Designing a minibinder against a tubulin/FtsZ GTPase domain

The target is a eukaryotic protein containing a tubulin/FtsZ GTPase domain, and the sequence used here may be only part of it. Its site combines largely hydrophobic strands, the face of an adjoining helix, and loops that mix nonpolar and charged residues.

Target sequence: MREIVHIQAGQCGNQIGAKFWEVISDEHGIDPTGSYHGDSDLQLERINVYYNEATGNKYVPRAILVDLEPGTMDSVRSGPFGQIFRPDNFVFAERKAWGEGGRQ

The starting minibinder, 75 residues long: PSPYARVVAEYEREGKYWAVLDHLAVEYDPDDPANVDRVVDRMARFVRSVFRRHGEKPYFTDAELRRQLRRRLLQ

Computed backbone of the complex, before any changes:
Amino acid sequence: MREIVHIQAGQCGNQIGAKFWEVISDEHGIDPTGSYHGDSDLQLERINVYYNEATGNKYVPRAILVDLEPGTMDSVRSGPFGQIFRPDNFVFAERKAWGEGGRQ
Amino acid sequence: PSPYARVVAEYEREGKYWAVLDHLAVEYDPDDPANVDRVVDRMARFVRSVFRRHGEKPYFTDAELRRQLRRRLLQ
């Protein structure tokens, strides 16, 4: 089965990305904590296309969030479904981390 | 239509065309290394094009970007 990854870059890209994940999470019965609370086998069938399953029956978006500005992570995570993103979804908040943090 | 297409259509109706151009959705197969390589290449080109379009000068190298994208794609 083929998965779908979303990549969102810069302020504008992350704004539409936040809206997308709010819409699709609601459609698939996934709350802002990543927990499934839906009542449809169709929802369950599609979840693995858009989400990685993590421990504790949590679903984490297949999303990569990129920005050059510090604080993008905090800004995105303050939105309605922002807490659904894990730190690993974000690519760099700091300039130096791009060359060193990615190896750790 | 797909959930992504519905969000895109809503944004276009609101005149938010820059946001549409700065978001990419790509199918991939994590069990196919050649496909993963192609997707990483496409994502890297996309990220660079977004920052170029907005006049931003990234401090990352292309190699650093591709390494980070591959790591997220395969986690």

All structures here are modelled, so every effect on binding is a prediction rather than a measurement.

The binder's strand pairs with the target backbone from Glu3 to Ala9. Its first helix lies against the target helix, while its third and fourth helices cover target Val5, Ile7, Ile64 and Val66. Mutations are always in the binder. Each variant is built on the reference, meaning the best design so far, which is initially the starting sequence.

The first variant has phenylalanine in place of Tyr11 and arginine in place of Glu56. Tyr11, in the first helix, touches target Ile16 and Lys19 and hydrogen-bonds to the Gln15 backbone; Glu56, in a loop, sits near target Asp67. The predicted interaction with the target benefits, and this variant becomes the reference. Phe11 keeps the same neighbours without the hydrogen bond, and Arg56 forms a salt bridge with target Glu69. Trading repulsion for attraction plausibly helps, though the two mutations cannot be separated.

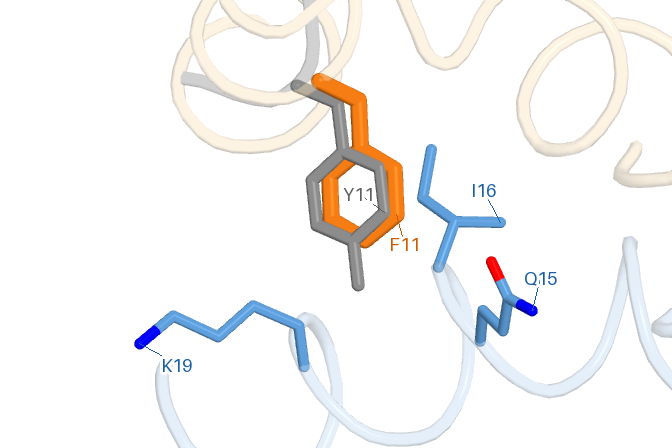
Phenylalanine in place of Tyr11 beside target Gln15, Ile16 and Lys19, with the old side chain gray, the new one orange and the target's residues blue. These views use one predicted model apiece and draw its polar contacts as dashes; the text follows the consensus of the predictions, so the two can differ.

Next come phenylalanine in place of Tyr4 and arginine in place of Pro30. Tyr4, in the first helix, rests against target His6 and Phe20, and the loop residue Pro30 against target Glu3. Scored against the target, this variant shows essentially no change in predicted affinity. Those contacts persist, with Arg30 also near the like-charged target Arg62. The hydroxyl of Tyr4 appears dispensable.

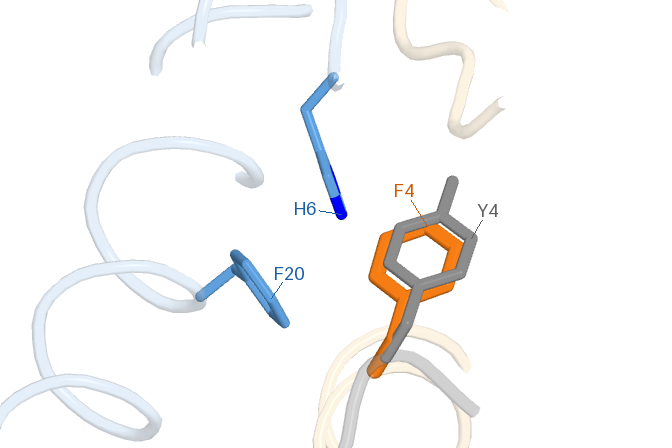
Phenylalanine in place of Tyr4, with target His6 and Phe20.

Now take alanine in place of both Val8 and His23, tyrosine in place of Phe11, and leucine in place of Tyr28. Val8 grazes the target helix that Phe11 covers. On the strand, His23 hydrogen-bonds to target His6 and touches Gln8 and Ile16, while Tyr28 spans target Glu3 to Val5 and bonds to Arg62. The computed affinity, set against the reference, comes out about even. Tyr11 regains its hydrogen bond, Ala23 reaches only target Gln8, and Leu28 keeps the backbone pairing and target Val5. New contacts elsewhere, such as binder Val20 with target Ile16, may offset the losses.

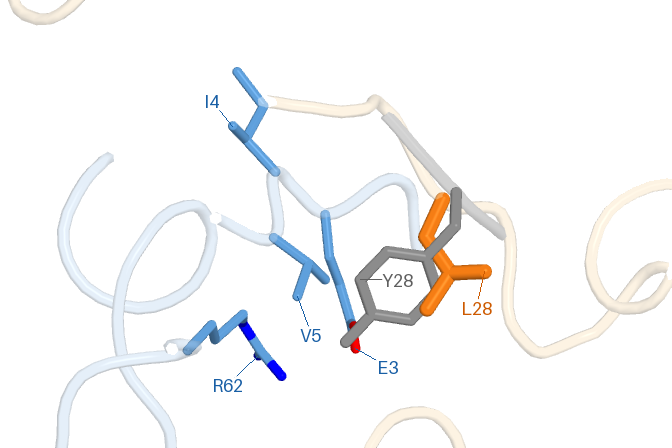
Leucine in place of Tyr28, with target Glu3, Ile4, Val5 and Arg62.

Another variant puts lysine in place of both Glu27, a strand residue touching target Ile4, and Arg71, which skims target Asp88 from the fourth helix. The modelled interaction is largely unaffected. Lys27 makes only glancing contact and Lys71 none that lasts, suggesting that both positions are peripheral.

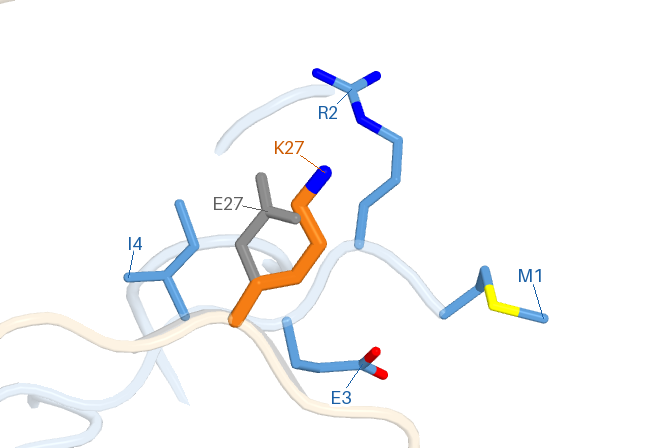
Lysine in place of binder Glu27, with target Met1 through Ile4.

Consider histidine in place of Glu27, lysine in place of Tyr28, methionine in place of Phe60 and valine in place of Arg72. The first two line the target strand, and Phe60 meets target Phe92 from a loop. Arg72, in the fourth helix, lies across target Ile64 and Val91 and hydrogen-bonds to the backbone of Asp88 and Phe90. The prediction is a loss in affinity. The binder shifts: Lys28 forms a salt bridge with target Glu3, but backbone pairing disappears at both ends of the strand, and Val72 moves toward target Val5 and Arg62. Frayed pairing is a likely cause.

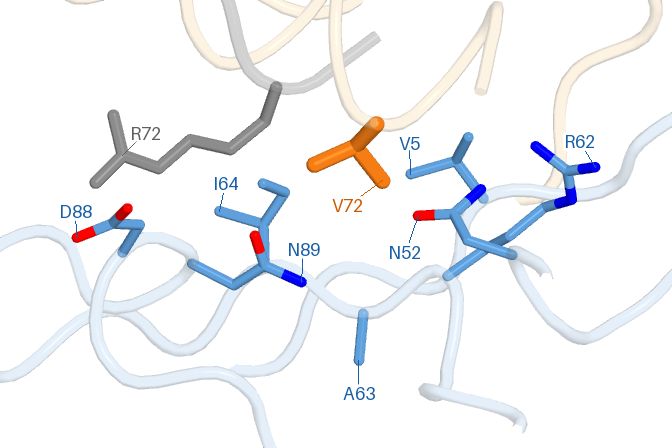
Valine in place of Arg72, with target Val5, Arg62, Ile64 and Asp88.

The following variant has threonine in place of Val50 and phenylalanine in place of Tyr59. Val50, in the third helix, touches target Ala9 and Leu68; the loop residue Tyr59 touches target Phe92 and Trp98 and bonds to Asp67 and Arg95. Predicted affinity comes out roughly level with the reference. Thr50 retains target Leu68 and Phe59 retains target Phe92, so the other contacts seem to add little.

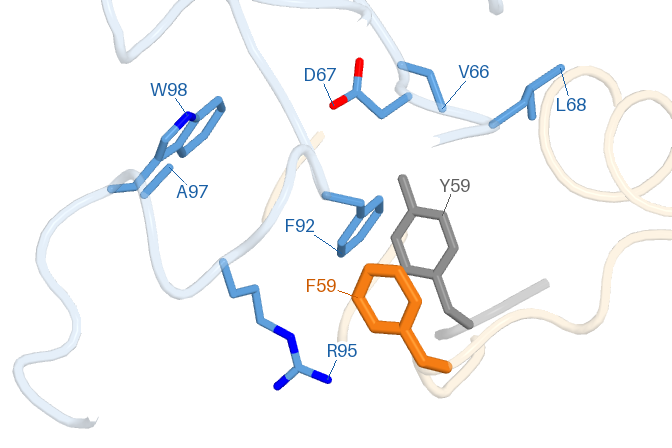
Phenylalanine in place of Tyr59, with target Asp67, Phe92, Arg95 and Trp98.

In the same region, put asparagine in place of Phe51 and leucine in place of Arg56. Phe51 covers target Val66 and Leu68 from the third helix, and Arg56 pairs with target Glu69. The predicted interaction suffers greatly. Asn51 scarcely reaches target Leu68, and Leu56 touches target Leu68 and Glu69 with no salt bridge. Losing either the hydrophobic cover or the charge pair could be costly.

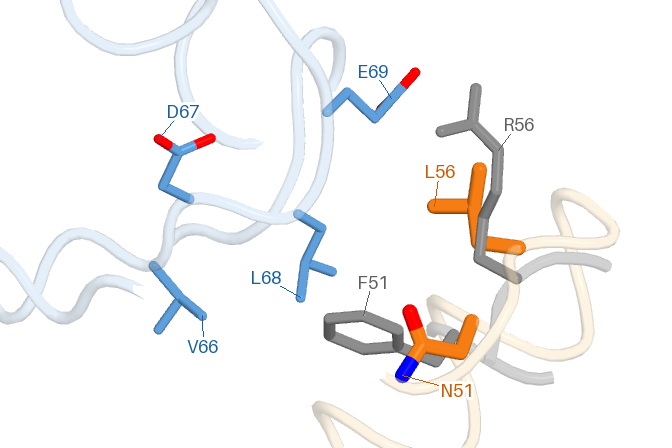
Leucine in place of Arg56 and asparagine in place of Phe51, with target Val66 through Glu69.

Next are asparagine in place of Leu24, leucine in place of Val26, arginine in place of Phe51 and methionine in place of Leu73. Leu24 and Val26 pair with target Ile7 and Val5, whose side chains meet binder Leu24 and Leu73 respectively; Phe51 covers target Val66 and Leu68. This variant scores a large loss in computed affinity. Backbone pairing survives, but Asn24 gives up the side-chain contact, and Arg51 and Met73 hardly engage. Pairing alone is apparently insufficient without the nonpolar contacts around it.

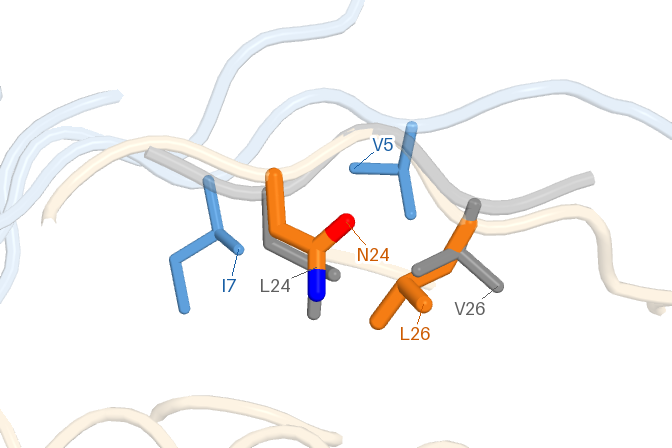
Asparagine in place of Leu24 and leucine in place of Val26, with target Val5 and Ile7.

Now put tryptophan in place of both Asn35, which brushes target Arg2 from the third helix, and Arg72, which spans target Ile64 and the Asp88 loop. Expected affinity comes out about even with the reference. Trp35 has no stable partner, while Trp72 lies on target Val5 and Arg62 through Ile64 and still bonds to the Asp88 backbone. Like arginine, tryptophan offers both bulk and a hydrogen-bond donor, which may explain the tolerance.

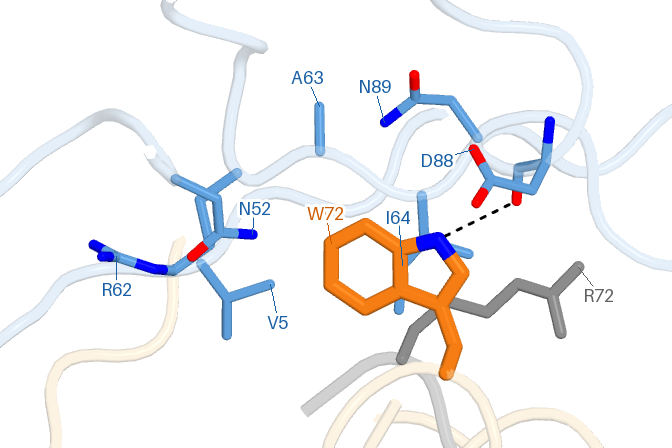
Tryptophan in place of Arg72, with target Val5, Arg62, Ile64 and Asp88.

A further variant has proline in place of Leu24, serine in place of Asn35, tryptophan in place of Phe46 and isoleucine in place of Arg72. Leu24 and the third-helix Phe46 both touch target Ile7, Asn35 is marginal, and Arg72 bonds to the target's Asp88 loop. The modelled interaction suffers badly. Pro24 and Trp46 still meet target Ile7, but Ile72 makes no hydrogen bond, although binder Arg71 picks one up with target Asp88. Proline lacks an amide hydrogen and may strain the strand, but no single cause is isolated.

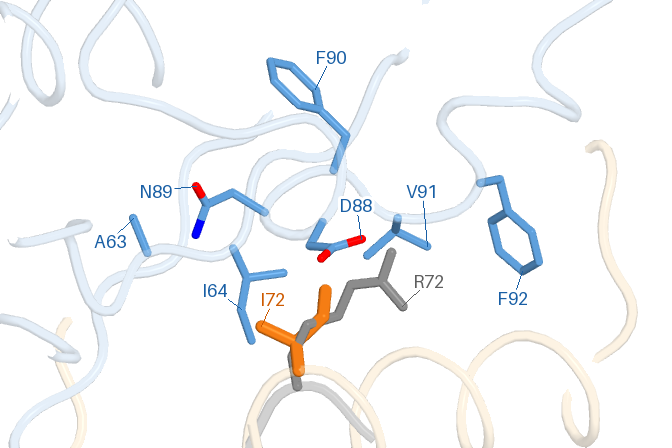
Isoleucine in place of Arg72, with target Ile64, Asp88, Asn89 and Val91.

Take histidine in place of Tyr4, which touches target His6 and Phe20, and aspartate in place of Trp18, which touches target Cys12 from the second helix. The result is a predicted gain in affinity, and this variant becomes the reference. Both new residues keep the old partners, and binder Glu64 now reaches target Phe92. These contacts do not clearly explain the gain.

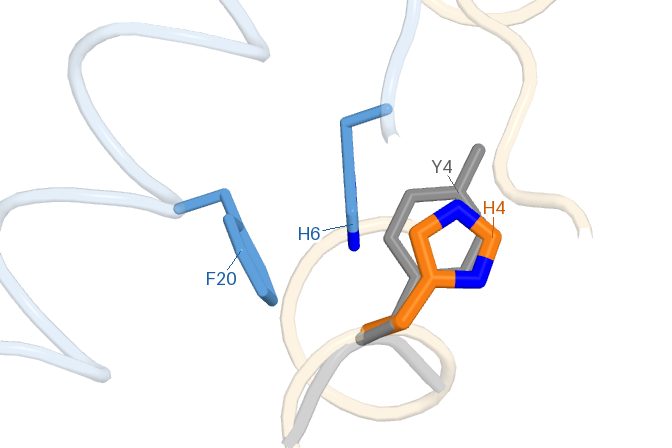
Histidine in place of Tyr4, with target His6 and Phe20.

Then come alanine in place of Val8, at the edge of target Ile16, and serine in place of Asp22, a loop residue that pairs with target Ala9 and touches Cys12. Computed affinity comes out close to that of the reference. Both positions keep their contacts, probably because one is marginal and the other bonds through its backbone.

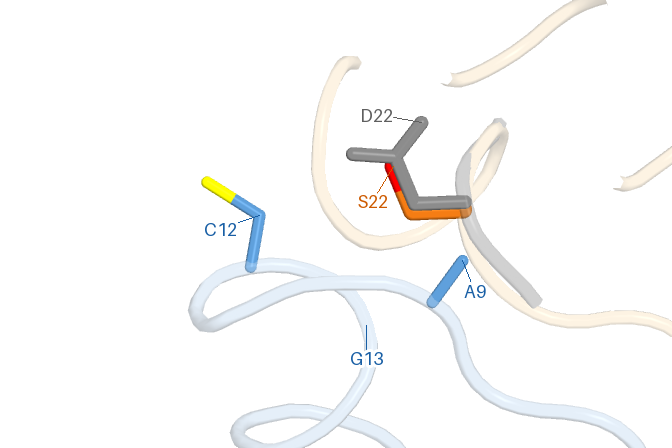
Serine in place of Asp22, with target Ala9, Cys12 and Gly13.

Now put leucine in place of Phe11, His23 and Tyr28, and glutamate in place of Gln68. The three rings meet the target's helix, His6 and Glu3 to Val5 respectively; Gln68, in the fourth helix, touches target Phe92. The predicted interaction suffers severely. Glu68 keeps its partner, but each leucine covers less, and binder His4 and Val7 lose contacts with the target helix. Since Leu28 is tolerated in an earlier combination, the damage may be cumulative.

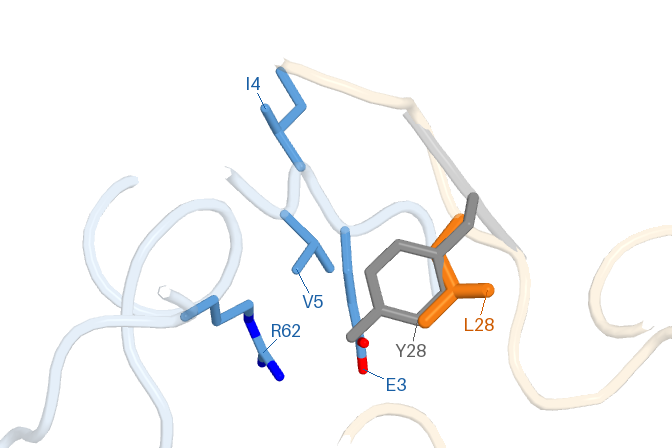
Leucine in place of Tyr28, beside target Glu3 through Val5 and Arg62.

Another variant has tyrosine in place of Phe11, which covers target Gln15, Ile16 and Lys19, and methionine in place of Arg72, which engages target Ile64, Val91 and Asp88. It scores a loss in modelled affinity. Tyr11 keeps only target Ile16, and Met72 touches target Ile64 and Asn89 while the hydrogen bond passes to binder Arg71. Methionine's lack of a side-chain donor may matter, as may the thinner helix contact.

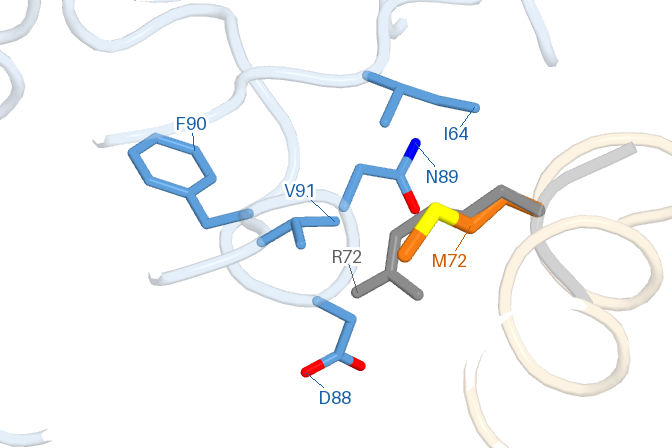
Methionine in place of Arg72, with target Ile64 and Asp88 through Val91.

Consider asparagine in place of His23, arginine in place of Pro30, histidine in place of Asn35 and leucine in place of Phe46. His23 bonds to target His6, Pro30 touches target Glu3, Asn35 has no lasting partner, and Phe46 touches target Ile7. Predicted affinity comes out ahead, making this the reference. Asn23 preserves the bond to target His6 and the contacts with Gln8 and Ile16. Arg30 stays on target Glu3, His35 remains free, and Leu46 only skims target Ile7. Asparagine seems a good polar substitute, but the contacts leave the gain unexplained.

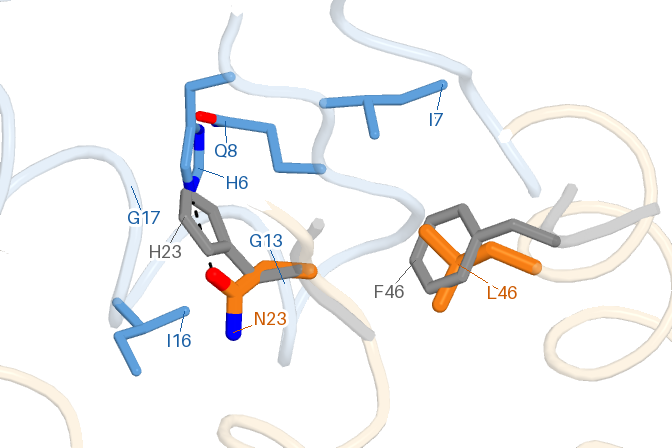
Asparagine in place of His23 and leucine in place of Phe46, with target His6, Ile7, Gln8 and Ile16.

Next, put leucine in place of both His4, which touches target Phe20, and Tyr28, which lies over target Glu3 and Val5. The computed interaction suffers heavily. Leu4 keeps its partner, and Leu28 keeps the backbone pairing but loses side-chain contact with target Glu3. Binder Glu27 and Phe51 also lose target Ile4 and Val66 respectively. The missing rings may matter, though such modest changes hardly account for so large a drop.

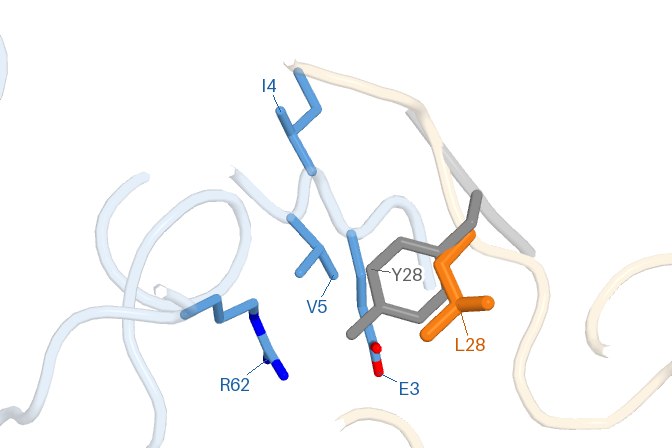
Leucine in place of Tyr28, near target Glu3, Ile4, Val5 and Arg62.

The best design overall therefore carries His4, Phe11, Asp18, Asn23, Arg30, His35, Leu46 and Arg56. It is predicted to bind far better than the start, with a confidently modelled interface.

Its sequence: PSPHARVVAEFEREGKYDAVLDNLAVEYDRDDPAHVDRVVDRMARLVRSVFRRHGRKPYFTDAELRRQLRRRLLQ

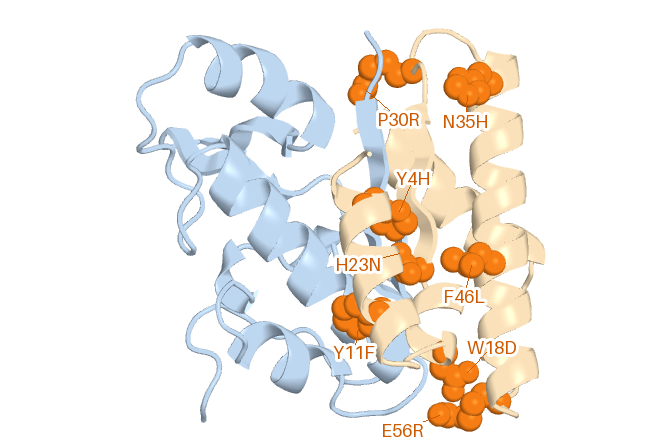
The whole final complex, with the target pale blue, the binder pale orange and side chains that differ from the start as orange spheres.

The predictions favor a binder whose residues 22 to 28 pair with the target strand, backed by hydrophobic side chains such as Leu24, Phe51 and Leu73. They favor rings at binder positions 4, 11 and 28, a hydrogen-bonding residue such as asparagine at 23, and a positive charge at 56 facing the target's acidic loop. Binder position 72 does best with a large hydrogen-bond donor, arginine or tryptophan. Because the mutations come in groups, these preferences remain inferences. With that caution, the predictions argue against polar residues at 24 and 51, proline in the strand, purely nonpolar side chains at 72, and replacing several interface rings with leucine at once.